The starting design was a 63-residue minibinder that rested its first and third helices against a helix-turn-helix transcriptional regulator from Comamonadaceae.

Target: MTPQQQKRIAKAVGALIARARAQTQMTQEDVAEALEVGAETVSRIERGMVPPTLARLFEFAELFGCRVDELLLEASNRSADQAAAIASQLAELNPDDRAMVANIVNQMATHLRAKKLQTKRQH

Starting design: SEFESMSKEELNSYVALRLVEAVREYKENGSFGPFEEFLEKAKDYVSEEDRELAVKLIEEIKN

Predicted complex (target, then binder):
């Protein structure tokens, strides 16, 4: 594993931890207090400056009430995985907000599909 | 070996980074074999506690 790969992965894991923390509405200081670490330690991990240990990952998962693999898996670019992630976010919205997001997604997908056809005809 | 050039702190974090790759490979190939082989090679350098955590996580992902 190259140093570039290590940095890339550490940033991805840090972003997943930050997202999980935000979903619980905790600050970095709240997490630092709960885990008995410095707030700078939490900040560095979330920014990908320092990769967490496995033990730390299990502590984060327990604190956030999520699975450890949710802190390890980036959003996949496979359409099925991306759809599942979107569905999870929509489930937290009320029906009116969910309908609005679905409409925006539909409009964007239609636009991008039309743009893609336009690009192919120009080649 | 790449383990001999690492501090204990670096190796503990390296295991977590390798596990991220292992989870992605499992989704593609259905196997943790390469990661389990890595853990066996690293057993004299990685604490028993960290090895147990890695095995625990792998089993959770399989189920």
């Amino acid at each position: 594993m190259t140093p570039q790969q290590q940095k890339r992965i550490a940033k991805a894991v840090g972003a997943l931890i930050a997202r999980a923390r935000a979903q619980t509405q905790m600050t970095q200081e709240d997490v630092a207090e709960a885990l008995e670490v410095g707030a700078e330690t939490v900040s560095r991990i979330e920014r990908g400056m320092v990769p967490p240990t496995l033990a730390r990952l299990f502590e984060f998962a327990e604190l956030f009430g999520c699975r450890v693999d949710e802190l390890l898996l980036e959003a996949s670019n496979r359409s099925a995985d991306q759809a599942a992630a979107i569905a999870s976010q929509l489930a937290e919205l009320n029906p009116d907000d969910r309908a609005m997001v679905a409409n925006i997604v539909n409009q964007m997908a239609t636009h991008l599909r039309a743009k893609k056809l336009q690009t192919k005809r120009q080649h | 070996s790449e383990f001999e050039s690492m501090s204990k702190e670096e190796l503990n974090s390296y295991v977590a980074l390798r596990l991220v790759e292992a989870v992605r490979e499992y989704k593609e190939n259905g196997s943790f074999g390469p990661f389990e082989e890595f853990l066996e090679k690293a057993k004299d350098y990685v604490s028993e506690e960290d090895r147990e955590l890695a095995v625990k996580l792998i089993e959770e992902i399989k189920n």

Binder helix 1 ran across the target's N-terminal region (Met1, Gln6, Ile9, Ala10) and its loops at Pro51 and Leu73. Helix 3 covered a largely hydrophobic patch formed by target Leu54, Ala55, Phe58, Val68 and Leu72. All structures and binding outcomes here were computed, not measured. Each step mutated the best design so far, called the template.

## Step 1: V23A+A54R

Binder Val23, in helix 1, lay against target Leu73, while Ala54, in helix 3, grazed target Leu54. The variant was predicted to underperform the template and was dropped. It could not be placed reliably on the target, so contacts could not explain the loss.

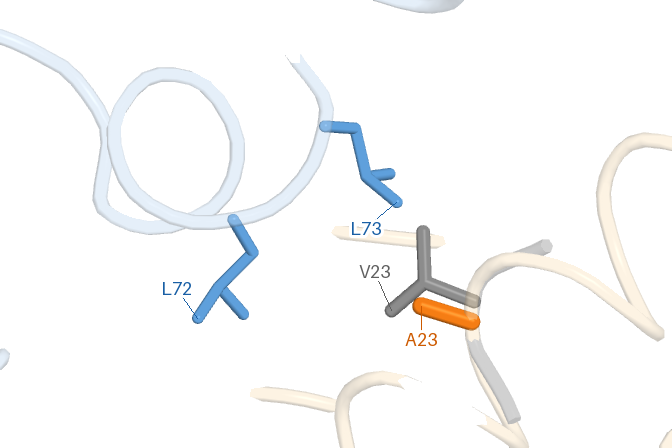
V23A beside target Leu72 and Leu73, with the old side chain gray, the new one orange and target residues blue. Each close-up shows one of several predicted models, with close polar atoms joined by dashes; some don't hold up in repeat predictions, and the text doesn't count them.

## Step 2: L53W

Binder Leu53, in helix 3, contacted target Leu54, Ala55 and Phe58. Predicted binding was greatly diminished in the mutant, and the template stood. No dependable complex emerged; tryptophan may have been too bulky for this site.

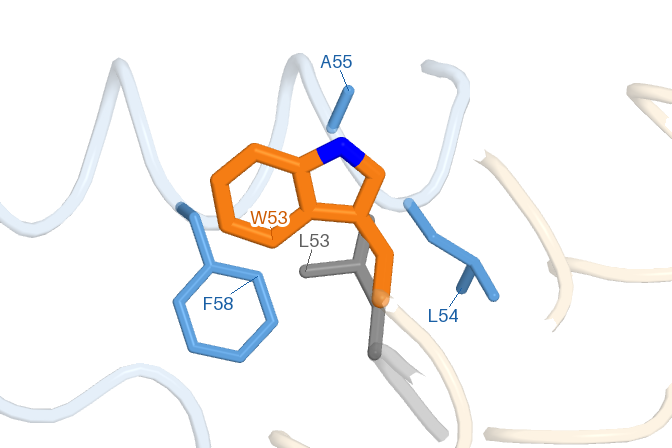
L53W beside target Leu54, Ala55 and Phe58.

## Step 3: V20A+L53N

Binder Val20 touched target Ile9 and Leu72, and Leu53 sat on the patch around target Phe58. Together the mutations were predicted to benefit binding, and both entered the template. Ala20 only brushed the target, while Asn53 still met Phe58. Binder Asp50 settled against target Leu54 and Ala55, and the backbones of binder Asn12 and target Leu54 formed a hydrogen bond. Reduced bulk may have let the helices seat differently, though neither mutation could be credited alone.

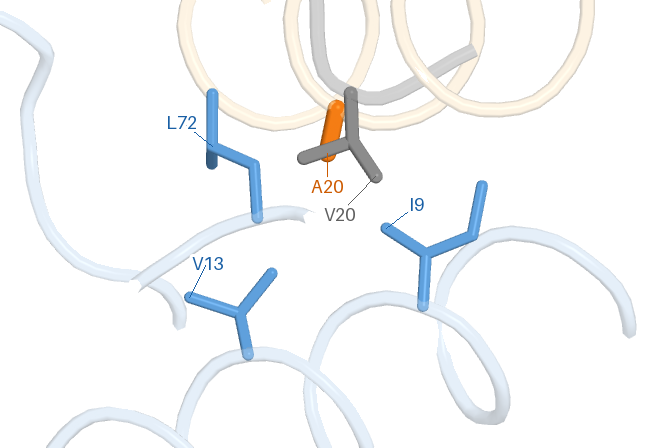
V20A beside target Ile9, Val13 and Leu72.

## Step 4: D50S+E60F

In binder helix 3, Asp50 contacted target Leu54 and Ala55, and Glu60 just reached target Arg67. The pair was expected to weaken binding and was not kept. Phe60 leaned on Arg67, but Ser50 made only faint contact with Leu54, and binder Asn12 lost its backbone hydrogen bond. The losses around Leu54 may have outweighed the new packing.

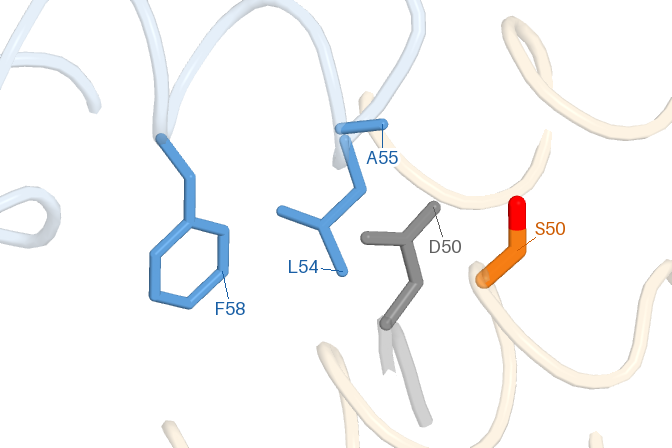
D50S beside target Leu54, Ala55 and Phe58.

## Step 5: L17K+E21A

Binder Leu17 nestled among target Met1, Gln6, Ile9, Ala10 and Pro51, with Glu21 touching Met1 and Ile9. In the prediction, the variant fell far short of the template and was discarded. Its placement was uncertain, but putting a charge in mostly nonpolar surroundings was a plausible cost.

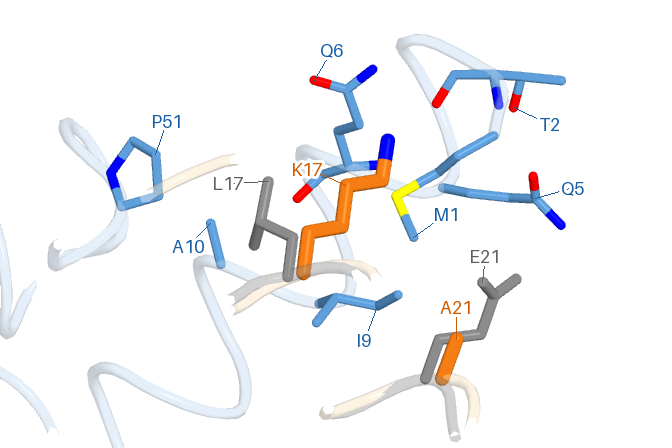
L17K+E21A laid onto the earlier pose, near target Met1, Gln6, Ile9, Ala10 and Pro51.

## Step 6: Y14M+D50N

Binder Tyr14 lay against target Met1 and Gln6, and Asp50 against target Leu54 and Ala55. Modelled binding was diminished, leaving the template unchanged. Asn50 hydrogen-bonded to the Ala55 backbone, but Met14 found no lasting contact, and binder Arg24 came near target Arg8. Lost aromatic packing, charge repulsion or removal of the acid could each have contributed.

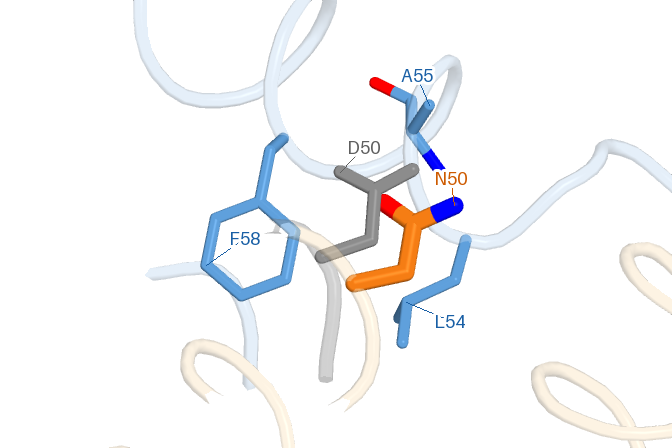
D50N beside target Leu54, Ala55 and Phe58.

## Step 7: S13V+I61N

Binder Ser13 touched target Pro51 and hydrogen-bonded to its backbone, while Ile61 contacted target Asp69. These mutations were predicted to be strongly detrimental and were rejected. No trustworthy arrangement was found. Valine lacks the hydroxyl needed for that hydrogen bond, which may have mattered, but I61N was not assessed separately.

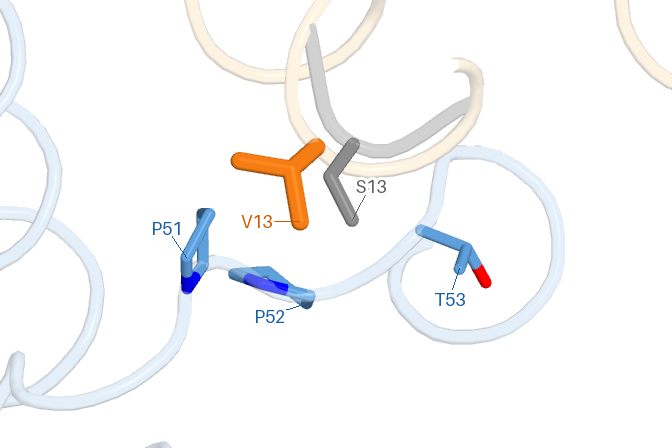
S13V laid onto the earlier pose, near target Pro51, Pro52 and Thr53.

## Step 8: D50E

Binder Asp50 rested on target Leu54 and Ala55, at the start of a target helix. D50E was expected to improve binding and was carried forward. Glu50 contacted target Thr53 and hydrogen-bonded to the backbones of Leu54 and Ala55, although binder Asn12 lost its own bond to Leu54. A helix's first turn exposes backbone NH groups, and the longer acid probably reached far enough to cap them.

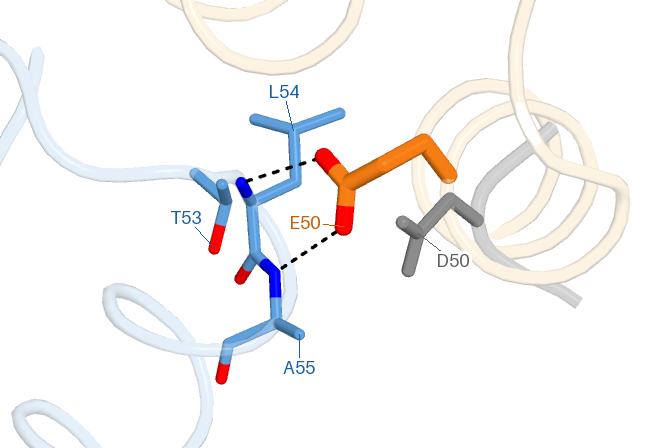
D50E near target Thr53, Leu54 and Ala55, with the old binder laid onto the new pose.

## Step 9: V23L+E60I

Binder Val23 touched target Leu73, and Glu60 made a backbone hydrogen bond with target Arg67. The variant was computed to outperform the template and replaced it. Leu23 reached target Asp69 as well as Leu73, Ile60 met target Phe58, and binder Leu19 gained contact with target Leu72. Broader hydrophobic coverage, from either mutation or both, was the likely reason.

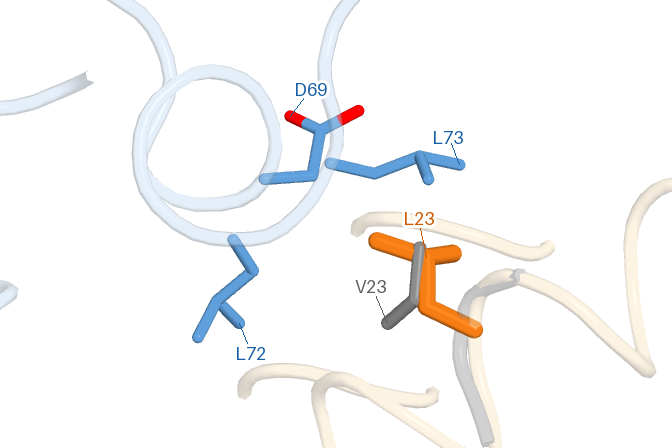
V23L beside target Asp69, Leu72 and Leu73.

## Step 10: N12T+L57F

Binder Asn12 skimmed target Thr53, while Leu57 sat among target Phe58, Val68 and Leu72. Predicted binding was essentially preserved, and the template was retained. Thr12 made firmer contact with Thr53, and Phe57 added target Asp69 to leucine's partners, but binder Lys27 left target Leu73. Gains and losses may have cancelled.

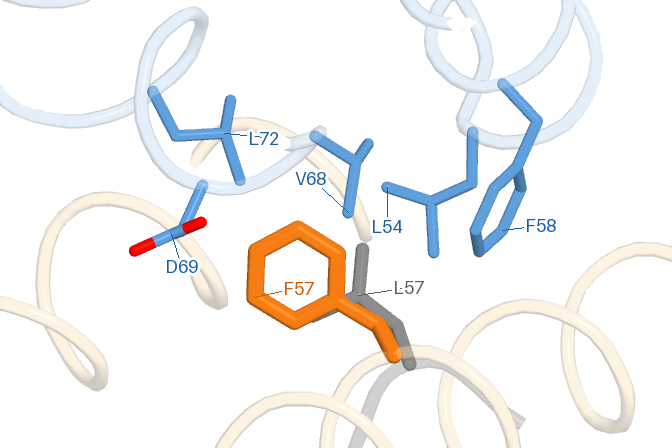
L57F beside target Phe58, Val68, Asp69 and Leu72.

## Step 11: K27R+L57I

Binder Lys27, in helix 1, lay along target Leu73, and Leu57 contacted target Phe58, Val68 and Leu72. The combination was predicted to be beneficial and was adopted. Arg27 kept Leu73, reached target Ser76 and hydrogen-bonded to the backbone of target Glu74. Ile57 kept leucine's partners and added target Leu54. Either gain might have outweighed the contacts lost by binder Leu23 and Ile60.

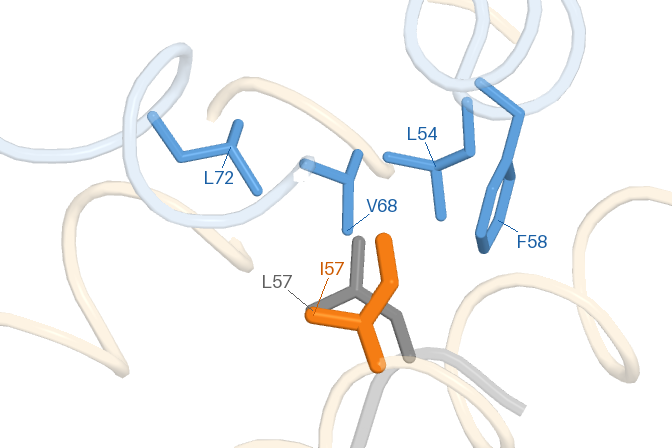
L57I beside target Leu54, Phe58, Val68 and Leu72.

## Step 12: E28K

Binder Glu28, in helix 1, had no persistent partner on the target. E28K was expected to leave binding about as it was, and the template stayed. Lys28 found no partner either, although binder Leu17 regained target Met1. The charge reversal probably lay too far from the interface to matter.

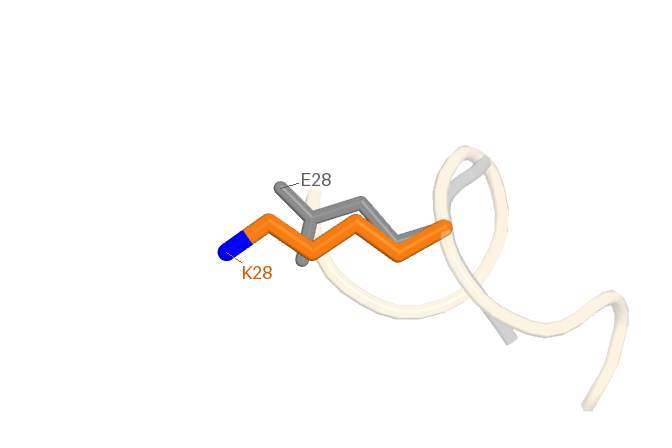
E28K, with no target residue close enough to be drawn.

## Step 13: A20S+L23I

Binder Ala20 touched target Leu72, and Leu23 touched target Leu72 and Leu73. The variant outperformed the template in the prediction and took its place. Ser20 hydrogen-bonded to the Leu72 backbone and Ile23 kept both leucine contacts, while binder Ala16 parted from target Leu54. The added hydrogen bond was a plausible cause, although the mutations were not separated.

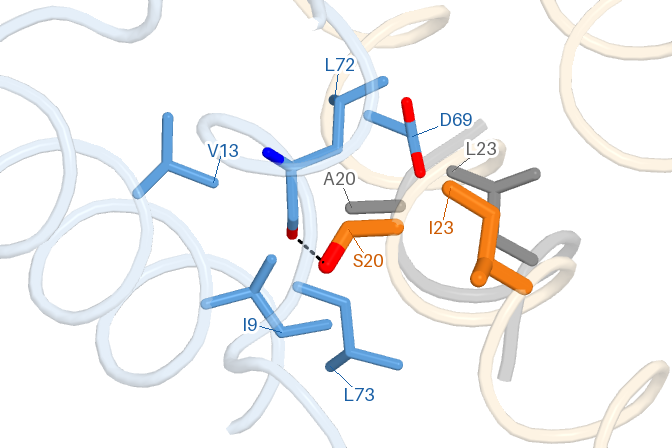
A20S+L23I near target Ile9, Val13, Asp69, Leu72 and Leu73.

## Step 14: L17K+E28K

Binder Leu17 contacted target Gln6, Ile9, Ala10 and Pro51, whereas Glu28 remained off the interface. Computed binding was diminished, and the mutant was set aside. Lys17 hydrogen-bonded to Gln6 but lost Ala10, and Lys28 remained unengaged. Since E28K had been neutral earlier, L17K was the likelier cause.

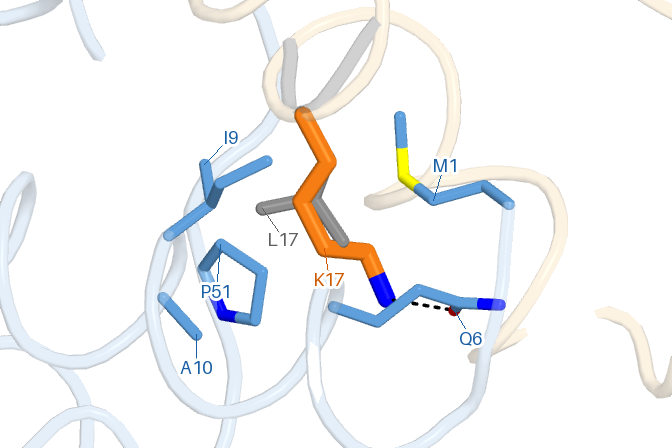
L17K beside target Gln6, Ile9, Ala10 and Pro51.

## Step 15: S13I+L17K

Binder Ser13 hydrogen-bonded to the backbone of target Pro51, and Leu17 bridged that proline and the target's N-terminal helix. The pair was predicted to be highly detrimental and was not kept. The binder shifted: Ile13 contacted target Met1, Gln6, Ile9 and Pro51 without the hydrogen bond, and Lys17 touched only Met1 and Ile9. As in step 7, a branched, nonpolar replacement for Ser13 may have removed an anchor.

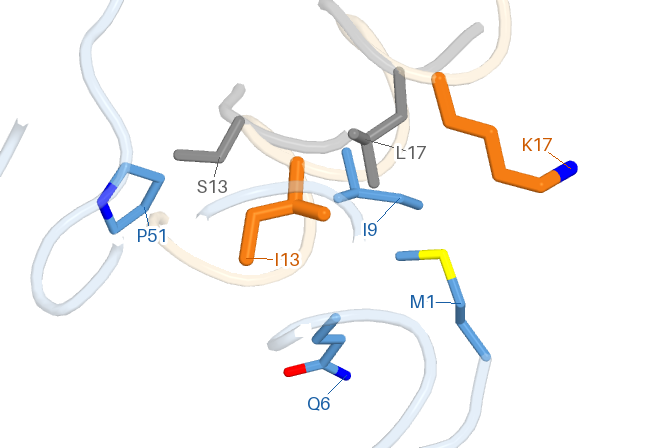
S13I+L17K near target Met1, Gln6, Ile9 and Pro51, with the old binder laid onto the new pose.

## Step 16: L17K

Binder Leu17 again began among target Gln6, Ile9, Ala10 and Pro51. On its own, L17K was expected to weaken binding, so leucine stayed. Lys17 gained the Gln6 hydrogen bond and lost Ala10, as in step 14. That bond apparently could not repay the loss of nonpolar packing and the cost of partly burying a charge.

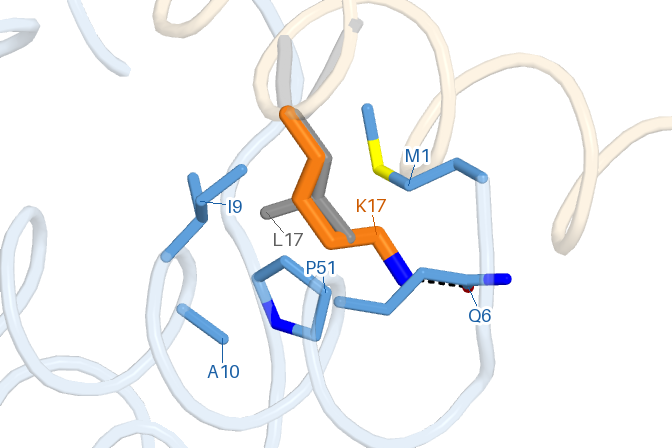
L17K near target Met1, Gln6, Ile9, Ala10 and Pro51.

## The resulting design

The best design came from step 13 and differed from the start by V20S+V23I+K27R+D50E+L53N+L57I+E60I. It was predicted to bind far better than the starting design, with a confidently modelled interface.

Final design: SEFESMSKEELNSYVALRLSEAIREYRENGSFGPFEEFLEKAKDYVSEEERENAVKIIEIIKN

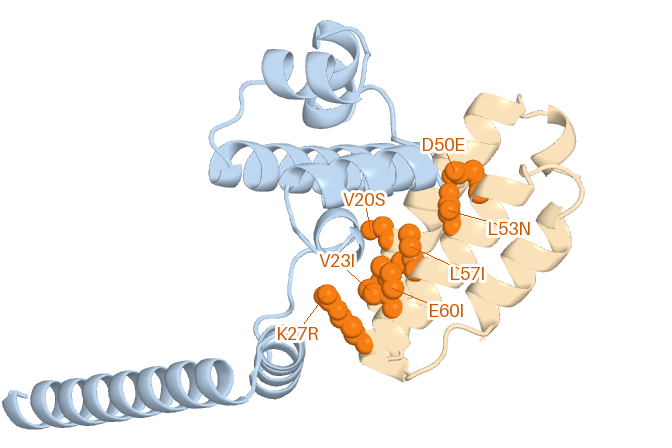
The final complex, with the target pale blue, the binder pale orange and side chains that differ from the start as orange spheres.

The predictions favored a binder that combined hydrophobic packing with hydrogen bonds to the target's exposed backbone. Aliphatic side chains supplied much of the packing: Leu17 against target Ile9, Ala10 and Pro51, Leu19 and Ile23 around target Leu72, and Ile57 among target Leu54, Phe58, Val68 and Leu72. Binder Tyr14 covered target Met1 and Gln6, and a compact Asn53 sufficed beside Phe58. The backbone bonds came from small hydroxyl side chains at binder positions 13 and 20 (to target Pro51 and Leu72), arginine at 27 (to Glu74) and glutamate at 50 (to Leu54 and Ala55). Among the adopted mutations, only D50E showed its predicted benefit in isolation.

The predictions disfavored lysine at binder position 17 and tryptophan at 53. On the less certain evidence of paired mutations, they also argued against a branched nonpolar residue at 13, loss of the ring at 14, alanine at 23 and a short neutral side chain at 50.